# Fitting a nanobody to the helices of HypA

How do you cover an oily patch on a protein when charged groups lie all around it? Burying nonpolar side chains is favorable, but taking water away from a charge is costly unless a partner is on offer. That is the problem at this largely helical site on the hydrogenase maturation factor HypA from Methanothermobacter thermautotrophicus.

Here is our target: MHELSMADAIVRTVIDAAEKNDAVEVLEVTVEIGQLTLLNPEQIEFMLDVLSEGTILEGARFNLEVVPVEIECECGYEGVVEADELDHFAPVIKCPACGGHEFHVRAGRECNVKNIKIEKKD

And here is the starting nanobody: EVQLVESGGGLVQPGGSLTLSCAASGSIFSDYPMAWYRQAPGKKRELVAGIGRRGRARYMDSVKGRFTISRDNAKNSVYLQMNSLRAEDTAVYYCAAYHKDYADNIYWGQGTLVTVSS

Predicted complex (target, then binder):
């Protein structure tokens, strides 16, 4: 289950960061989730909540940001690609300008912790 | 090394109730977050409810207010009380345990069928 493994990785990353910064509480965590990961943000948030119980993350606010697909096409197009019908078997992405598949994906595959907000003991 | 066995599925009328049970074997049951998933024919397996190691429960919106997840660590068991059942709740229900040390390892039961029909 990709959502569970991603949520677990997020929790571990935040705990490690909070400990390295001598946090006494984690208040907020912002997570970027790329559209091409095909991860369900509602399920990720649910799993984050469950996995945070009994950790420094308990009670923290999780902000999930969905990152759209962006490409750099050989035709010169750079920008967002609408992905109205992605499925797990055959996500089809084509350049909106030329219709081709000769491009580099610049954004949309993220699964990372963008920011944490902590409280430190002074 | 956790084995999960579900029970309690069956045929029930709309508006009816069922209690699903999941018996776990293993010495570390209290260390696992647990969940119930369901899979309707032709659909992907979806999360229904989850419960943390300390008993905090979470629900998907589609079942919130109708389903209750609970755990009994002394009996190594997880329960799903399903009330006000609807035809859309028809599915094979799976108990799951999340392995805290290995992100891709979920222990699954064999499933128990719930059919909601007139």
């Amino acid at each position: 289950m990709h959502e569970l493994s991603m949520a677990d990785a997020i929790v571990r990353t935040v705990i490690d960061a909070a400990e390295k910064n001598d946090a006494v509480e984690v208040l907020e965590v912002t997570v970027e989730i790329g559209q091409l990961t095909l991860l369900n943000p509602e399920q990720i948030e649910f799993m984050l909540d469950v996995l945070s119980e009994g950790t420094i993350l308990e009670g923290a606010r999780f902000n999930l940001e969905v990152v759209p697909v962006e490409i750099e096409c050989e035709c010169g197009y750079e920008g967002v690609v609408e992905a109205d019908e992605l499925d797990h078997f055959a996500p089809v992405i084509k350049c909106p300008a030329c219709g081709g598949h000769e491009f580099h994906v610049r954004a949309g595959r993220e699964c990372n912790v963008k920011n944490i907000k902590i409280e430190k003991k002074d | 090394e956790v084995q999960l066995v579900e029970s309690g599925g069956g045929l029930v009328q709309p508006g009816g109730s069922l209690t699903l049970s999941c018996a776990a074997s293993g010495s570390i049951f209290s260390d696992y977050p647990m969940a119930w998933y369901r899979q309707a024919p032709g659909k992907k397996r979806e999360l229904v409810a989850g419960i943390g190691r300390r008993g905090r429960a979470r629900y998907m919106d589609s079942v919130k207010g109708r389903f209750t997840i609970s755990r009994d660590n002394a009996k190594n068991s997880v329960y799903l009380q399903m009330n006000s059942l609807r035809a859309e709740d028809t599915a094979v229900y799976y108990c799951a345990a999340y392995h805290k040390d290995y992100a891709d390892n979920i222990y699954w039961g064999q499933g128990t069928l719930v059919t909601v029909s007139s």

Numbering runs sequentially along each chain and follows no antibody scheme. Every structure we discuss is computed, and the effect of each replacement is inferred from those predictions, with nothing measured. We rank each variant against the best design so far, which we call the template.

## The binding loops

For the Y98R variant, binding to the target probably stays as poor as at the start. The model cannot place the starting nanobody reliably on HypA, and trading an aromatic ring for a positive charge in CDR3 does not change that.

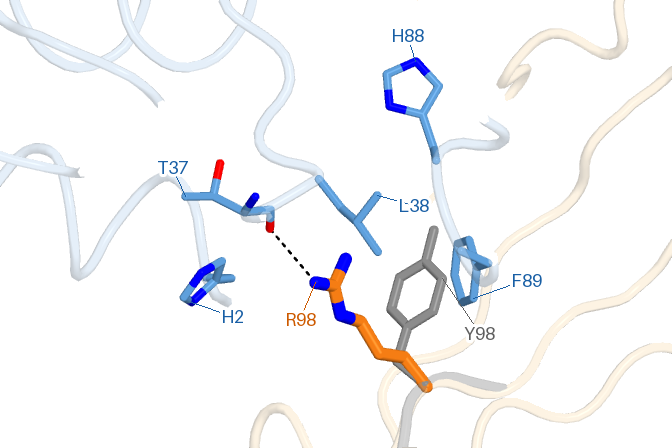
Y98R near target H2, T37, L38, H88 and F89, with the old binder overlaid on the new pose, the old side chain gray, the new one orange and target residues blue. Dashes in these pictures mark polar contacts in a single prediction; the text follows the consensus of the predictions, so the two can differ.

From what the model says, D101W likely has no effect on binding. Tryptophan offers CDR3 a broad nonpolar surface in place of an acid, but the pose remains uncertain, and we keep the template.

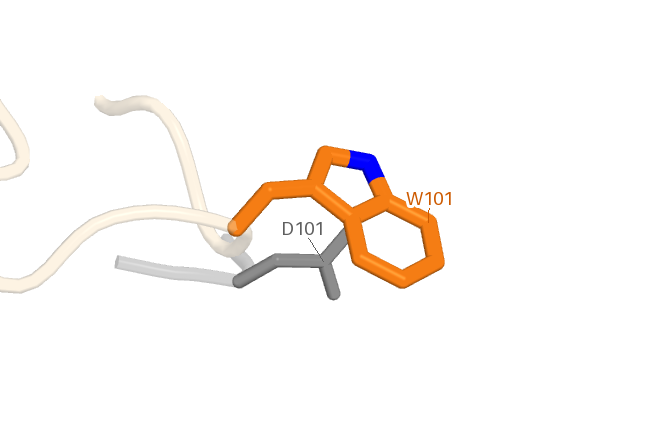
D101W with the binders overlaid and no target residue close enough to draw.

The predicted verdict on R58A is binding that is just as poor. With or without this CDR2 arginine, we have no trustworthy contacts to interpret, so the template stays.

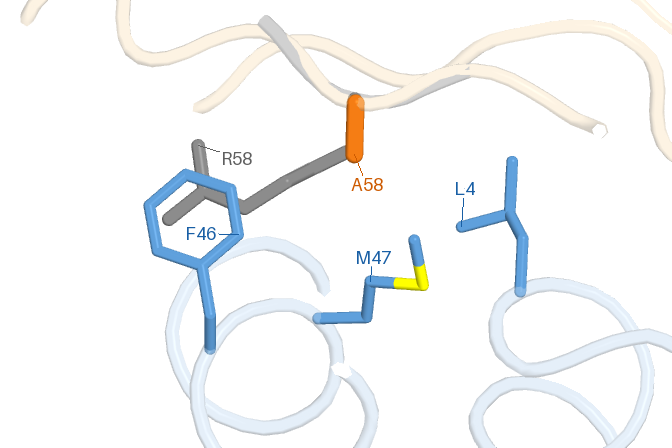
R58A with the binders overlaid, near target L4, F46 and M47.

After A103T, the binder is expected to hold on about as weakly as the template does. The extra hydroxyl and methyl in CDR3 leave the placement unresolved, and we retain alanine.

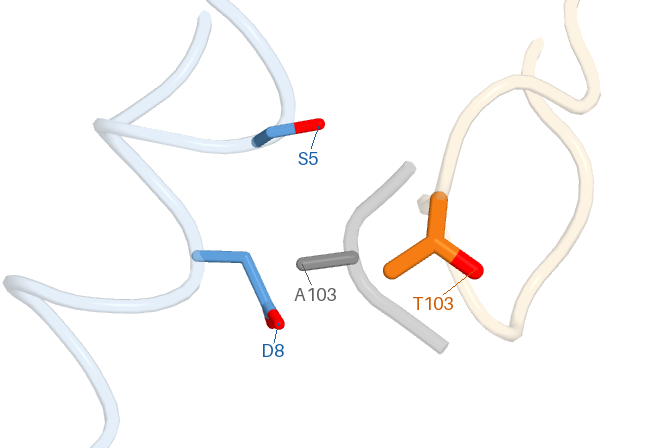
A103T beside target S5 and D8.

Modelled binding after P33A improves. The nanobody now takes up a credible pose, with A33 in CDR1 resting against target V50. Proline is bulkier and restricts the backbone, so alanine may allow a closer fit or a more suitable loop shape. This variant becomes the template.

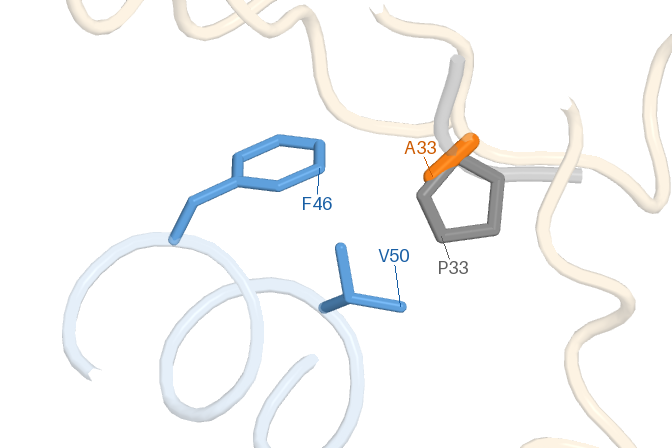
P33A with the binders overlaid, beside target F46 and V50.

## CDR3 and the CDR2 arginines

Now consider I106T, which is predicted to bind about as tightly as the template. In CDR3, isoleucine lies against target M1 and L4, whereas the smaller, more polar threonine only grazes L4. That loss seems tolerable here, but with nothing gained we keep isoleucine.

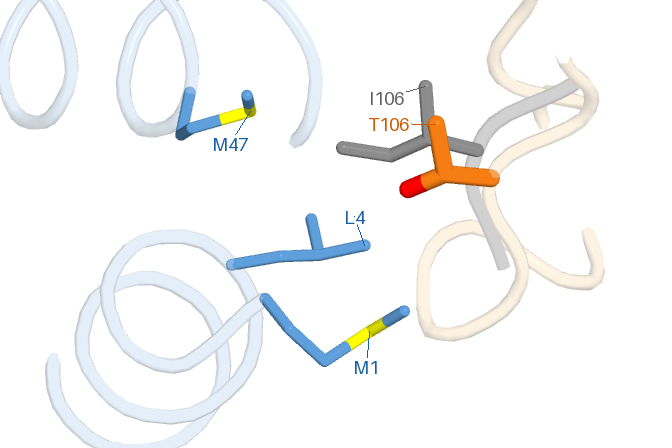
I106T beside target M1, L4 and M47.

For R58A, made this time with A33 in place, binding probably deteriorates sharply. The template's arginine forms salt bridges with target E45 and D49 and lies along F46. Alanine can supply neither the charge nor the reach, and the pose becomes unreliable, so R58 stays. Notice that this replacement looked harmless when there was no defined interface to lose.

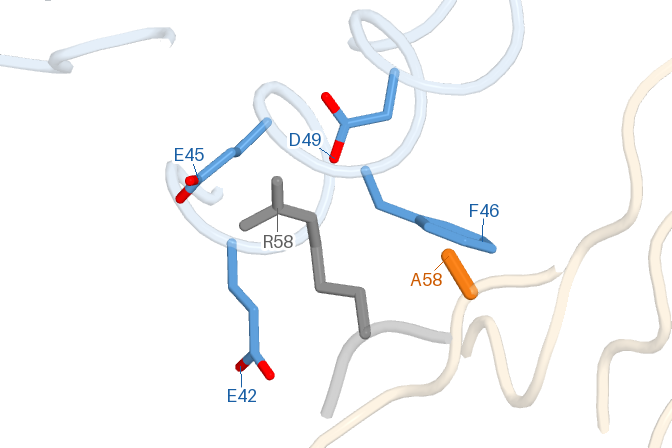
R58A beside target E42, E45, F46 and D49.

According to the model, R54E likely diminishes binding. Binder R54 makes a salt bridge with E58 in a target loop, and with glutamate there is no dependable pose. Reversing the charge plausibly turns attraction into repulsion. We keep arginine.

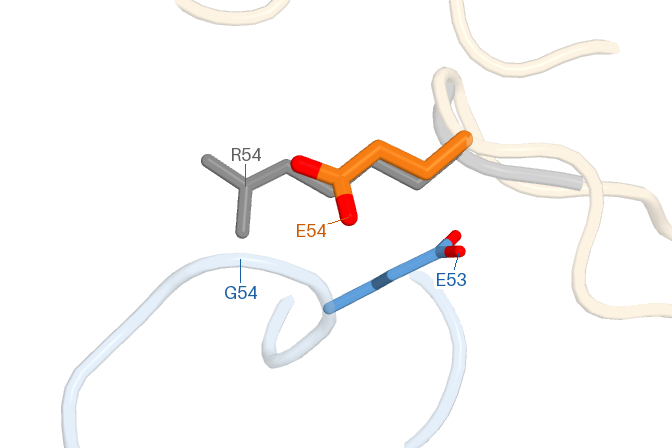
R54E with the binders overlaid, near target E53 and G54.

## Around target F46 and V50

The computed verdict on Y98F is slightly improved binding. Both rings sit against target L4, F46 and M47, so the partners are unchanged. Removing the hydroxyl may spare the cost of burying a polar group among nonpolar ones. We carry F98 forward.

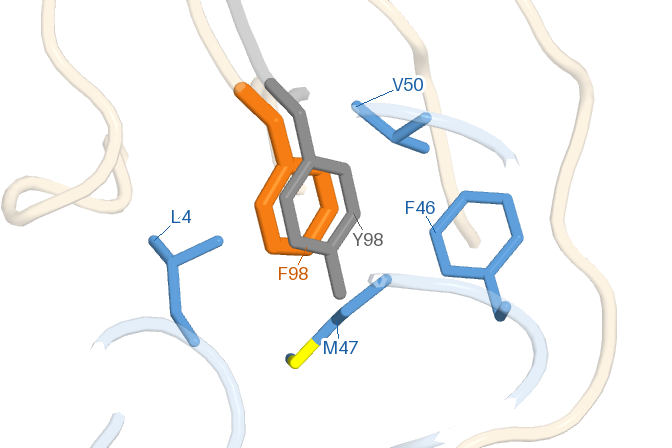
Y98F among target L4, F46, M47 and V50.

After A33L, the binder is predicted to hold on far more loosely than the template does. Alanine fits against target V50, but with leucine the model loses confidence in the pose. Taken with proline's showing, this suggests room for only a small side chain, and A33 stays.

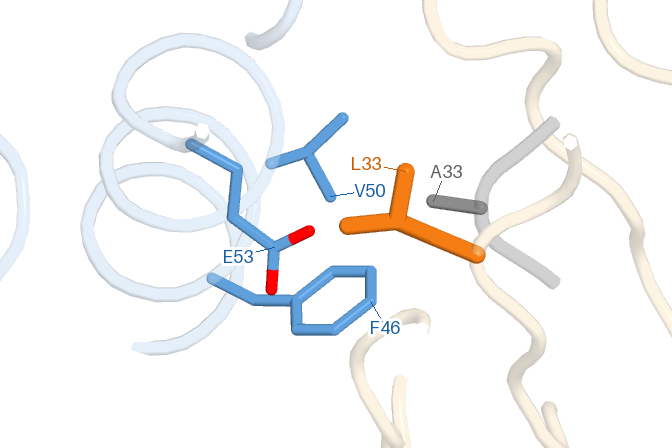
A33L beside target F46, V50 and E53.

Modelled binding after M34V deteriorates. This CDR1 methionine only brushes target F46, and valine makes no consistent contact, yet the nanobody shifts. Binder L47 gains target M47, and binder R54 gains target E53 and G54. Meanwhile binder A33 and A35 lose target V50 and F46 respectively, and binder R53 loses a backbone hydrogen bond to E53. Methionine may support the loop from within, and we keep it.

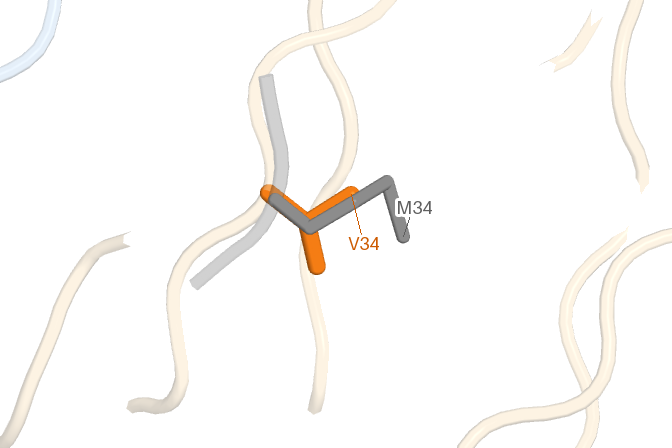
M34V with the binders overlaid and no target residue within drawing range.

Take G50L, which gives a looser predicted binder than the template. At this CDR2 position glycine hardly reaches target F46, while leucine presses against F46, M47 and V50. The pose moves, bringing binder K44 to target F89 and binder M60 to target Q43 and F46. However, binder A33 leaves V50, and binder A35 and L47 leave F46. The added bulk seems to displace its neighbors, so glycine stays.

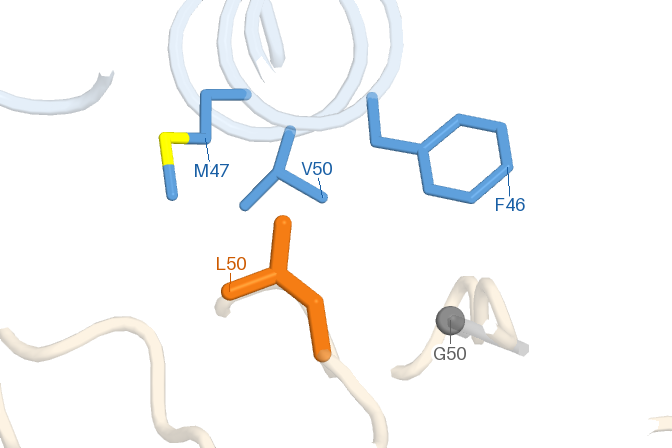
G50L beside target F46, M47 and V50.

For the M34I variant, binding probably deteriorates slightly. Isoleucine skims target F46 much as methionine does. Binder R53 gains a hydrogen bond to the backbone of target V50, and binder F98 and W108 gain target V50 and M1 respectively, so the contacts do not explain the decline. Perhaps branching near the backbone, shared by valine and isoleucine, fits poorly here. We retain M34.

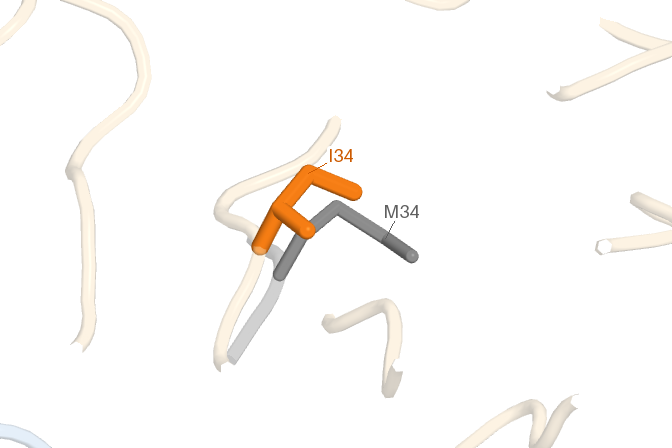
M34I, with no target residue near enough to show.

## The acidic edge and the N-terminal helix

From what the model says, R58N likely has little effect on binding. The salt bridges to target E45 and D49 go, but asparagine still meets F46 and hydrogen bonds to D49, while binder W108 picks up target M1. A positive charge is apparently dispensable at this position. The template is unchanged.

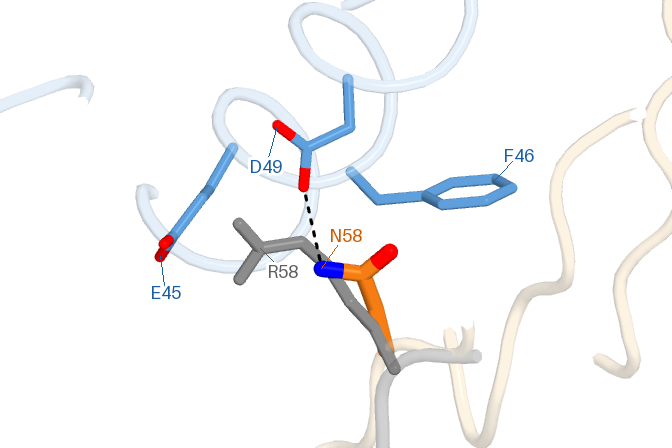
R58N beside target E45, F46 and D49.

The predicted verdict on I106T, now alongside F98, is reduced binding. Threonine gives up target M1 and L4 for a glancing contact with D8, and the pose shifts. Binder A33, Y37 and R45 gain target L51, L4 and M1 respectively. Binder A35 and L47 lose target F46 and Q43, and binder R53 loses its salt bridge to target E53. The cost of a replacement can evidently depend on the template. We keep I106.

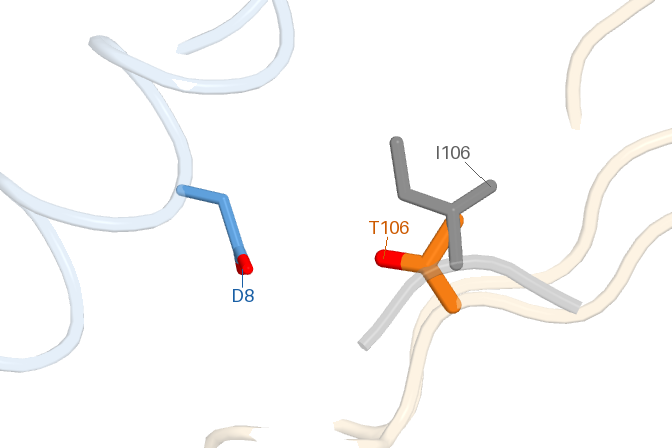
I106T with the binders overlaid, near target D8.

After F98I, the binder is expected to hold on more tightly than the template does. Isoleucine keeps the contact with target L4 and exchanges F46 and M47 for V50. A compact aliphatic side chain may fit between the target's helices better than a flat ring. I98 goes into the template.

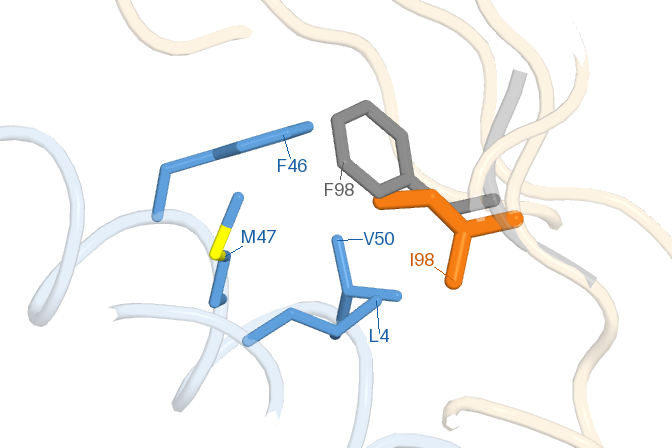
F98I among target L4, F46, M47 and V50.

Computed binding after R58L remains comparable. Leucine forfeits the salt bridges to target E45 and D49 but still lies against E45 and F46. Elsewhere, binder K43 and R56 reach target F89 and D49 respectively, and binder K44 hydrogen bonds to the backbone of target H88. Arginine, asparagine and leucine all reach F46, which may be what alanine fails to do. R58 stays.

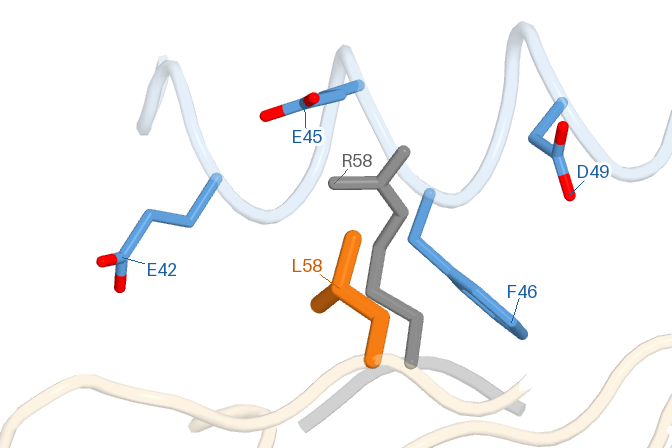
R58L beside target E42, E45, F46 and D49.

Now consider K100G, which gives a tighter predicted binder than the template. This CDR3 lysine has no consistent partner, while glycine lightly touches target D8, V11 and R12. The nanobody resettles, with its Y37, R45 and L47 gaining target L4, M1 and M47 respectively. Binder A33 and A35 lose target V50 and F46, and Y37 loses a hydrogen bond to target Q43. Glycine may let the loop bend closer to the helix, or relieve repulsion near R12. We adopt it.

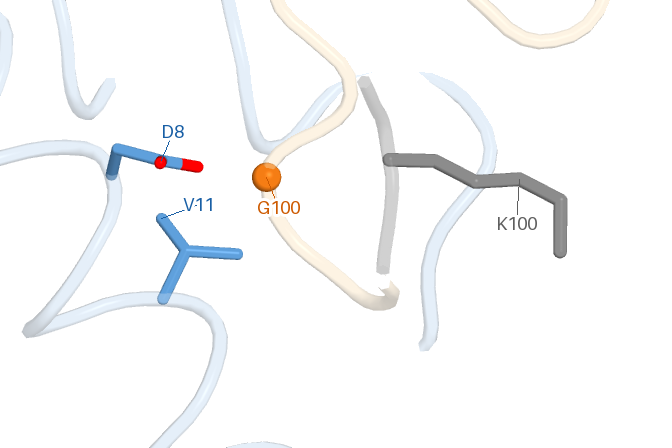
K100G with the binders overlaid, beside target D8 and V11.

## The assembled interface

The best design in the series carries P33A, Y98I and K100G. Its predicted binding is far better than that of the start, although the modelled interface is only moderately confident.

Here is its sequence: EVQLVESGGGLVQPGGSLTLSCAASGSIFSDYAMAWYRQAPGKKRELVAGIGRRGRARYMDSVKGRFTISRDNAKNSVYLQMNSLRAEDTAVYYCAAIHGDYADNIYWGQGTLVTVSS

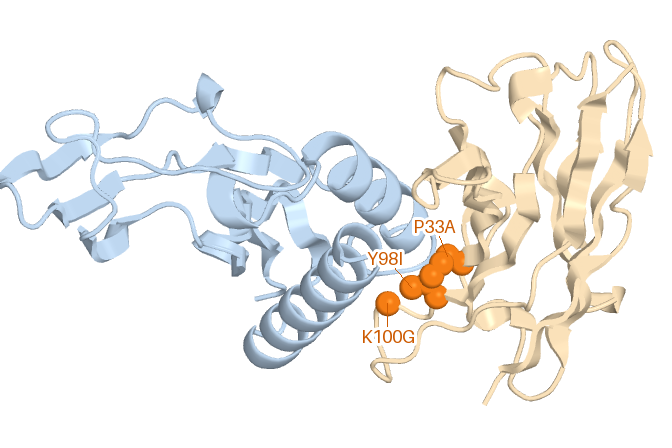
The whole final complex, with the target pale blue, the binder pale orange and the side chains that differ from the start as orange spheres.

## What HypA wants from a binder

The predictions favor a nonpolar center. Binder I98 spans target L4 and L51, and A33 also meets L51. Binder Y37, R45, I106 and W108 cover the target's N-terminus around M1 and L4, while framework residues L47 and M60 lie against target F46.

Around that center, they favor polar partners. Binder residues 53 to 56 use their backbone to hydrogen bond with target E53. Salt bridges join binder R54 to target E58, R56 to D49, and R58 to E45 and D49. In CDR3, binder D104 pairs with target R12, and binder D101 rests on target I15.

As for side chains, the predictions favor alanine at binder position 33, glycine at 50 and 100, methionine at 34, arginine at 54, and isoleucine at 98 and 106. Position 58 appears to need reach more than charge. They argue against bulk at 33 or 50, an acid at 54, valine or isoleucine at 34, alanine at 58 and, depending on the template, threonine at 106. On this surface, the modelled gains come from smaller side chains in selected places, which seem to let the rest of the nanobody settle against the helices.